# Side-chain swaps in a minibinder against a Nisaea DUF1045 protein

The target was a DUF1045 domain-containing protein from Nisaea.

Target sequence: MTSSLPSFPAPAPSADPESPRYAIYFAPDADTELHRFGSAWLGRDTISGEDLTQPNLDGFDVAAQKDLTATACGYGFHATLKPPFHLKAGTSVEELLDEAVHFSSTREAFEVALVPRDLSGFIAFMQKESKAAMRELAADCVRQFDPFRALPGEAELEKRRAAGLSSQQELMLQRWGYPYVMNEFRFHMTLSKRIKDDAERAALMREVQKHGADAIAAPVSIDAISVFCQENRKAPFLRLEHFPFGG

Starting binder sequence: MPRTYDDLTPEEQRRLDRSREYIRKYYGMSLEEFLERYENGEVKNPDPDFDPNPLLMFYEAVMGR

Structure prediction before any mutation:
């Protein structure tokens, strides 16, 4: 493992916080029930950028539903493999996409069963049984795409540290620019914001189970990565390109 | 059972101190007031790159809230 921890060479410049951000996500193929469900549920198609009509939910009016899904809508329906980053000076999006082709060309697909779960008050699809292949995929994305990541500025570090990071999470932040990677990684596809009220959360869980049943009825193939782009801090993330595994 | 600051380990105290300092600096209030307002939907114009939920979960875990 090549260390990205500080050394005595001159530090690389911090990225412009207004520059685009890129992320490496798992996102389902457009022609799958999982993509159709997740896109409609959050109210946006990350491929086209179009707003979508959300399903009617029993016990939730339109405004409540939009509020519950708004933050996730900004990211789009996805699972994070490498969290959003600004490009390092001297690299380009074309080089990033070329690396994504290379990364994907020898990887083998695998399957996971997804179930809706309560993840500390958020409702998300998670693996029914955790698979080592998923953790390895995420770790490899973090490592292989790290050369494209600009170092965070002091303000961003201060902000991330404010989340109450453990010593291990602090180490991950310093090494990889994000605290919840490697051994701290947890696969999830977010469907709501945090819901404090137990009854409301249970009601939304029932609606997720009802509307999402067909989308997760069969095992889901993890057979590609996608590069997503957020043009600026106020923009949503969009799927820039999808990279099927060759292997 | 709620815990006090003095019940925390030194590592937990350091982690919490960083959170308190950040919230005081950028939001002008105590951590407890910030988290209460956040849960009630009363925090306006949040930084889109600052997600208070991990901090809330950390606080609840260490303080027994």

All structures and binding outcomes here were predicted by computer, and none was measured experimentally.

## Serine 19 to glutamine and phenylalanine 58 to asparagine

Ser19, in the binder's first helix, hydrogen-bonded to the backbone of target Ala162, while Phe58, in its third helix, lay against target Gly164. Swapping both was predicted to be deleterious, so the starting design remained the running best. Gln19 kept the bond, but Asn58 only grazed the target, and binder Glu11 and Arg15 lost hydrogen bonds, suggesting that the first helix had shifted.

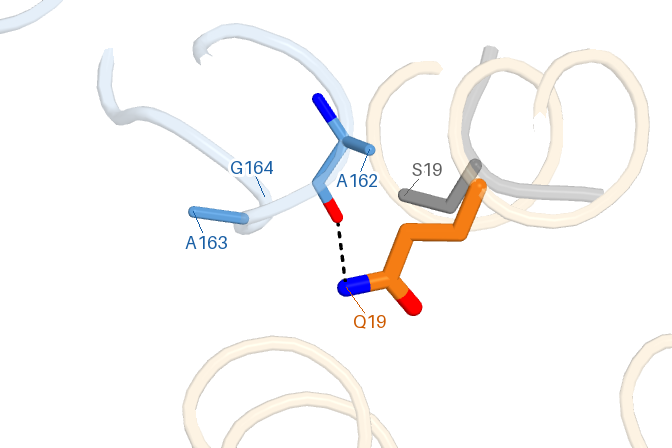
Serine 19 to glutamine near target Ala162, Ala163 and Gly164, with the old side chain gray, the new one orange and target residues blue. Dashes in these pictures mark polar contacts in a single prediction; only those that persist from model to model count as bonds in the text.

## Arginine 18 to asparagine

In the first helix, binder Arg18 formed a salt bridge with target Glu170 but also pressed against target Arg161, another positive residue. With asparagine, predicted affinity was higher, and this design became the running best. Asn18 still touched Arg161, so relief from charge repulsion probably outweighed the lost salt bridge.

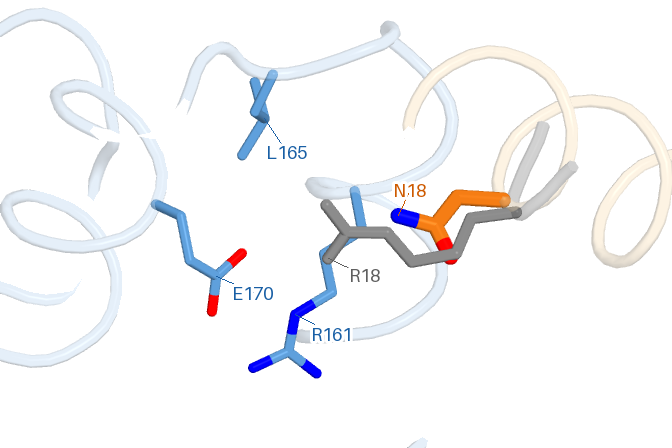
Arginine 18 to asparagine, with target Arg161, Leu165 and Glu170.

## Tyrosine 5 to phenylalanine

Tyr5, in a loop near the binder's N-terminus, had no lasting contact with the target. Removing its hydroxyl was predicted to be neutral, and the swap was dropped. Phe5 also stayed off the interface, which likely explained the indifference.

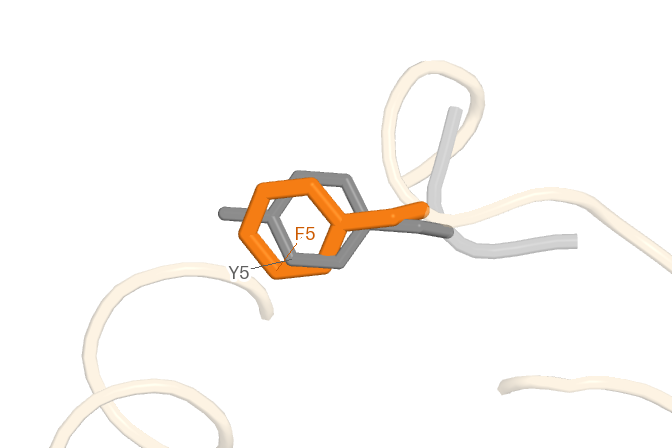
Tyrosine 5 to phenylalanine, with no target residue close enough to draw.

## Proline 48 to tryptophan and methionine 57 to asparagine

Binder Pro48, in a loop, brushed target Arg233, and Met57, in the third helix, rested on target Ser120. Predicted affinity was about the same after both swaps, and neither was kept. Trp48 lay against target Gly74, Tyr75 and Phe237 and hydrogen-bonded to the Arg233 backbone, while Asn57 nearly lost Ser120. A gain may have canceled a loss.

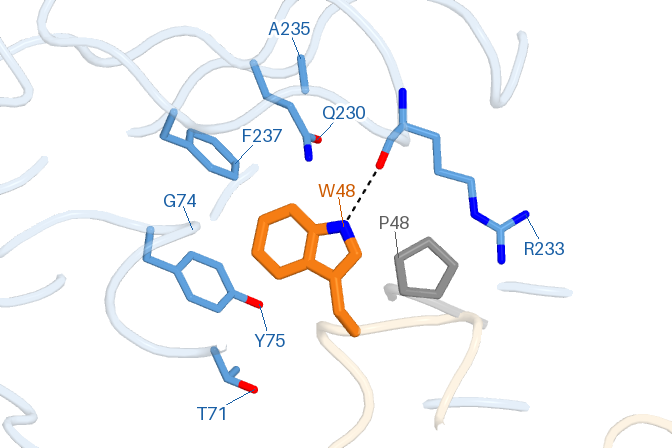
Proline 48 to tryptophan, with target residues including Gly74, Tyr75, Arg233 and Phe237.

## Serine 19 to glutamine

This design changed only binder Ser19, the hydrogen-bond partner of the target's Ala162 backbone. It was predicted to bind far worse and was set aside. Gln19 kept the bond and leaned on Ala162, while binder Phe50 lost contact with that alanine and binder Glu39 no longer nestled against target Lys196. The longer side chain may have fitted poorly in these surroundings, though the contacts hardly explained so large a drop.

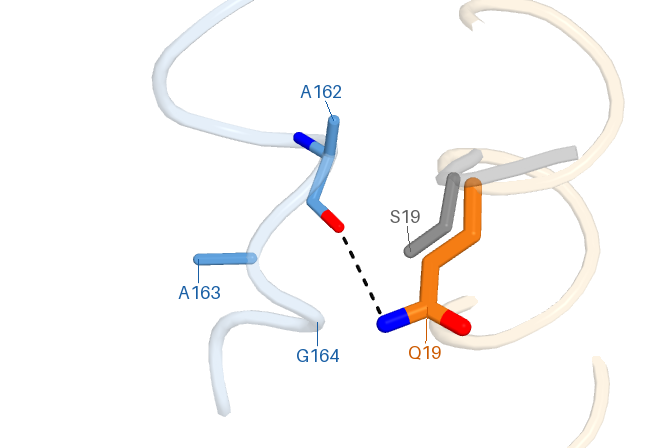
Serine 19 to glutamine, with target Ala162, Ala163 and Gly164.

## Serine 19 to tryptophan and glutamate 60 to tryptophan

Binder Ser19 bonded to target Ala162, while Glu60, in the third helix, only skimmed target Arg194. Two tryptophans were expected to reduce affinity greatly and were discarded. The binder could not be placed reliably on the target. Crowding at position 19 was plausible, but neither swap was tested alone.

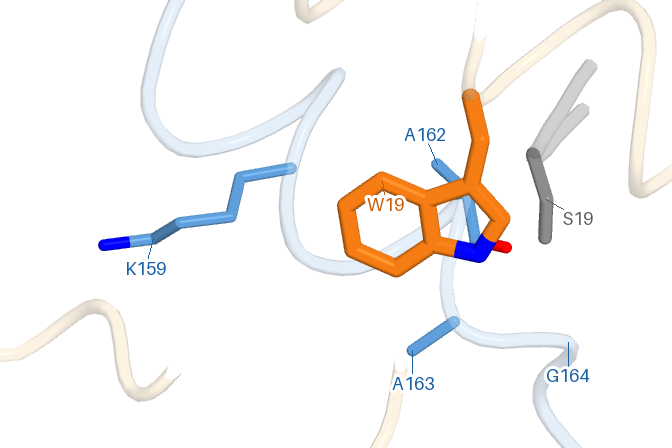
Serine 19 to tryptophan, with target Lys159, Ala162, Ala163 and Gly164.

## Asparagine 45 to leucine, asparagine 53 to aspartate and phenylalanine 58 to asparagine

Binder Asn45, in a loop, had no stable target partner. In the third helix, Asn53 touched target Phe122 and Arg194, and Phe58 met target Gly164. Together the swaps were expected to enhance affinity, and all three entered the running best.

Leu45 remained off the interface, Asp53 kept both neighbors, and Asn58 made only faint contact. Binder Glu60 gained a salt bridge with target Lys196. A negative charge beside Arg194 may have helped, although no single swap could be credited.

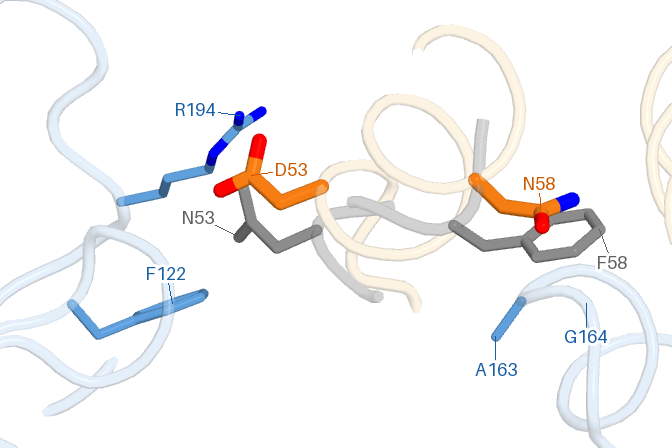
Asparagine 53 to aspartate and phenylalanine 58 to asparagine, with target Phe122, Ala163, Gly164 and Arg194.

## Leucine 55 to tyrosine and leucine 56 to aspartate

In the binder's third helix, Leu55 sat against target Ala162 and Leu56 lightly touched target Arg194. Predicted affinity was much lower with these swaps, so the running best stood. No dependable arrangement of the complex emerged. Added bulk at 55 or a charge at 56 might have disturbed how the helix was seated.

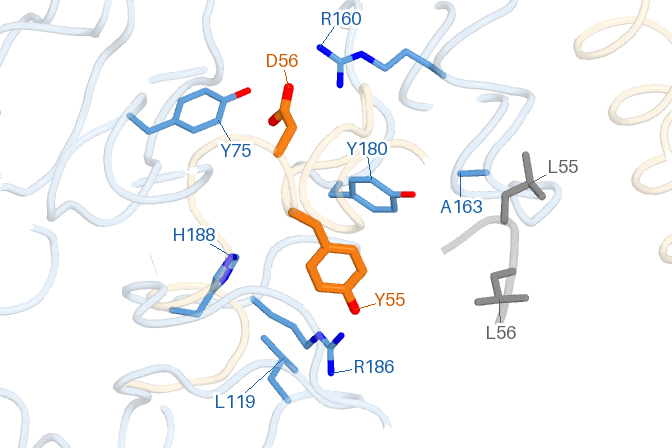
Leucine 55 to tyrosine and leucine 56 to aspartate, overlaid on the earlier design's pose, with target residues including Arg160, Ala163 and Tyr180.

## Serine 19 to glutamine and proline 54 to arginine

Binder Ser19 still bonded to target Ala162, and Pro54, in the third helix, just reached target Ala163. This design was predicted to bind better and became the running best.

Gln19 now hydrogen-bonded to the backbone of target Ala163, as did binder Asn58. Arg54 lay against target Ala163 and Tyr180, despite the like charge of target Arg186 nearby. In both earlier glutamine designs the bond had gone to Ala162, so the altered third helix may have let the same side chain settle differently.

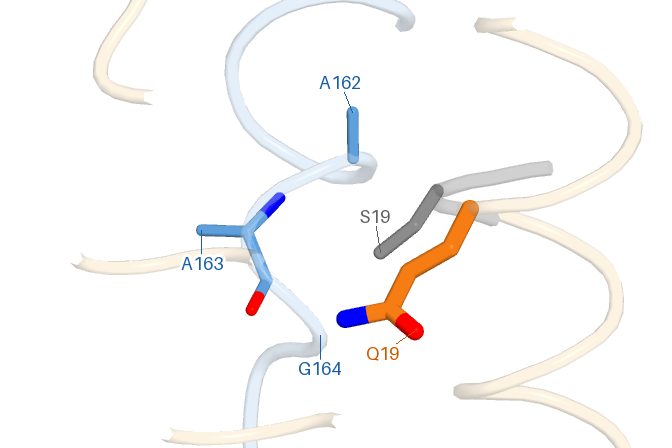
Serine 19 to glutamine beside target Ala162, Ala163 and Gly164.

## Arginine 15 to leucine, lysine 25 to leucine and phenylalanine 50 to glutamate

In the binder's first helix, Arg15 lay along target Gly164 and Leu165, and Lys25 formed a salt bridge with target Glu158. The binder's loop residue Phe50 touched target Lys159. The three swaps were predicted to be strongly deleterious and were not kept. The modelled complex was too uncertain to reveal new contacts, but disturbing three interface residues at once probably cost too much.

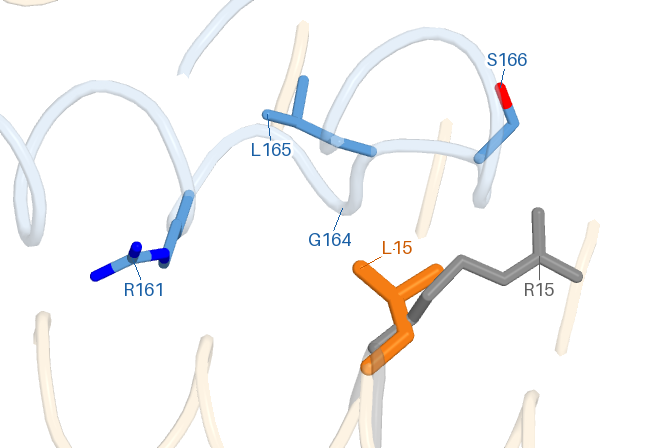
Arginine 15 to leucine, overlaid on the earlier design's pose, with target Arg161, Gly164, Leu165 and Ser166.

## Leucine 56 to aspartate

Binder Leu56, in marginal contact with target Arg194, was now swapped alone. Predicted affinity was far lower, and leucine stayed. The binder again lacked a trustworthy placement. So slight a contact could not explain the loss, which suggested that this leucine supported the binder's own fold.

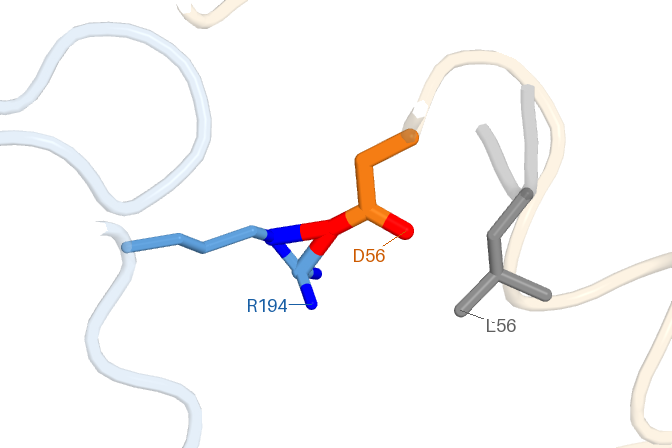
Leucine 56 to aspartate, with target Arg194.

## Aspartate 47 to histidine and leucine 55 to phenylalanine

The binder's loop residue Asp47 formed salt bridges with target Lys159 and Arg233, while its Leu55 touched target Ala162. The pair of swaps was expected to reduce affinity sharply and was dropped. No clear binding geometry emerged. Losing the negative charge, adding a ring at 55, or both could have been responsible.

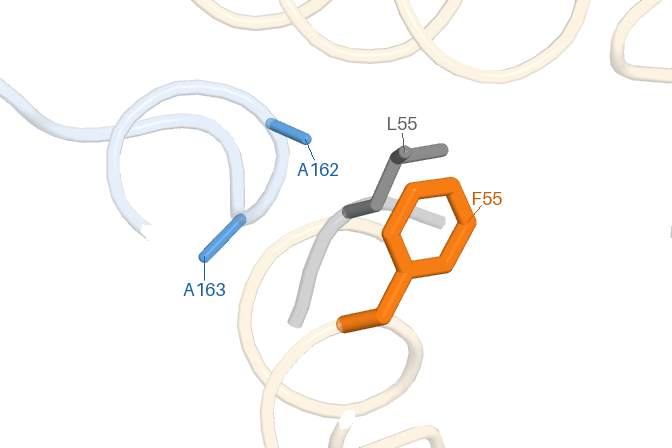
Leucine 55 to phenylalanine, with target Ala162 and Ala163.

## Tyrosine 26 to glutamate and aspartate 49 to tyrosine

Binder Tyr26, in the first helix, hydrogen-bonded to target Glu158. Binder Asp49, in the loop, formed salt bridges with target Arg21 and Arg233 and a hydrogen bond with target Tyr75. The design was predicted to bind worse, leaving the running best unchanged.

Glu26 held no lasting contact, perhaps repelled by Glu158. Tyr49 hydrogen-bonded to target His86 and touched target Glu156, Lys159 and Arg160, which apparently did not repay the lost interactions.

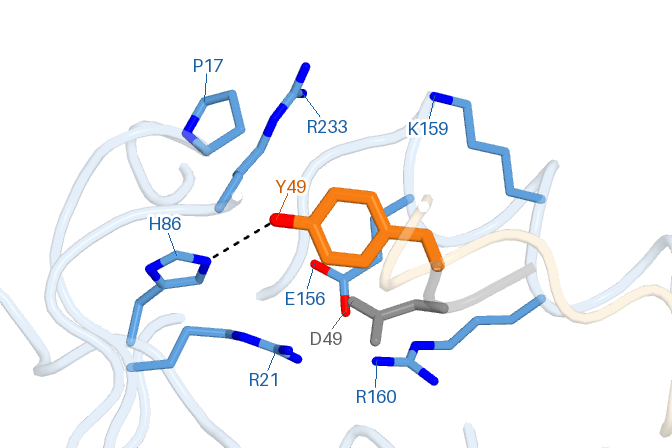
Aspartate 49 to tyrosine, with target residues including Arg21, His86, Lys159 and Arg233.

## Glutamate 11 to aspartate and leucine 16 to isoleucine

In the binder's first helix, Glu11 hydrogen-bonded to both the backbone and side chain of target Ser167, while Leu16 had no regular target contact. These conservative swaps were predicted to be beneficial and were carried forward. Asp11 kept only the side-chain bond, binder Arg15 gained contact with target Ser166, and binder Gln19 leaned on target Ala163 instead of Ala162. The helix may have settled better along the target's loop, through either swap.

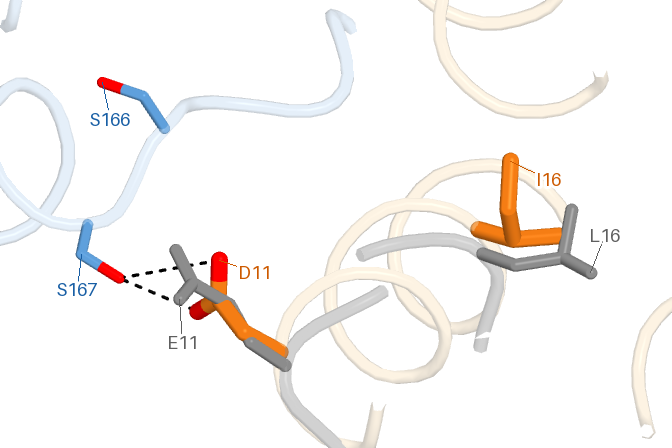
Glutamate 11 to aspartate and leucine 16 to isoleucine, with target Ser166 and Ser167.

## Proline 52 to alanine and aspartate 53 to tryptophan

In the binder's third helix, Pro52 made no sustained target contact, and Asp53 touched target Phe122 and Arg194. Predicted affinity was higher with both swaps, which joined the running best. Ala52 stayed off the interface, while Trp53 kept both partners and added target Ser120. Binder Arg15 also regained a hydrogen bond to the backbone of target Leu165. Tryptophan's broad ring likely suited the aromatic and arginine side chains, though alanine may also have helped the helix.

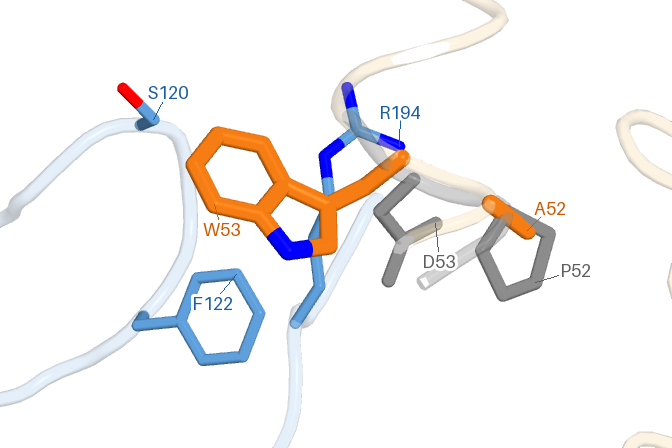
Aspartate 53 to tryptophan and proline 52 to alanine, with target Ser120, Phe122 and Arg194.

## The final design and what the predictions favored

That last design was the best overall and was predicted to bind far better than the start, with a confidently modelled interface. It carried Asp11, Ile16, Asn18, Gln19, Leu45, Ala52, Trp53, Arg54 and Asn58.

Final binder sequence: MPRTYDDLTPDEQRRIDNQREYIRKYYGMSLEEFLERYENGEVKLPDPDFDAWRLLMNYEAVMGR

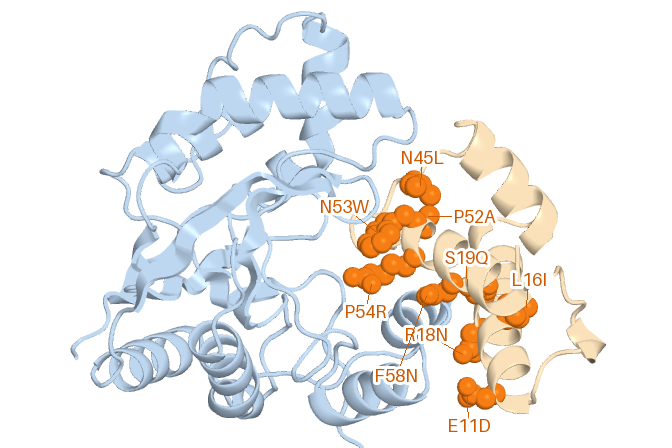
The final complex, with the target pale blue, the binder pale orange and side chains that differ from the start as orange spheres.

Along the target's stretch from Ala163 to Ser167, the predictions favored hydrogen-bonding side chains, supplied by binder Asp11, Arg14, Arg15, Gln19 and Asn58. Beside target Arg161, they preferred neutral asparagine to arginine at binder position 18, the only gain traced to a single swap.

They also favored keeping the binder's acidic Asp47 and Asp49 facing the target's basic patch of Arg21, Lys159 and Arg233. Binder Lys25 and Tyr26 paired with target Glu158, and the rings of binder Tyr22 and Phe50 lay against target Lys159. In the third helix, the favored design set a large aromatic at 53 against target Phe122 and Arg194, and a long arginine at 54 against target Tyr180.

The predictions argued against aspartate at binder position 56, and against glutamine at 19 without the accompanying third-helix swaps. Less certainly, because these came in combinations, they disfavored aromatic rings at 19 and 55 and removing the charges at 15, 25, 47 and 49.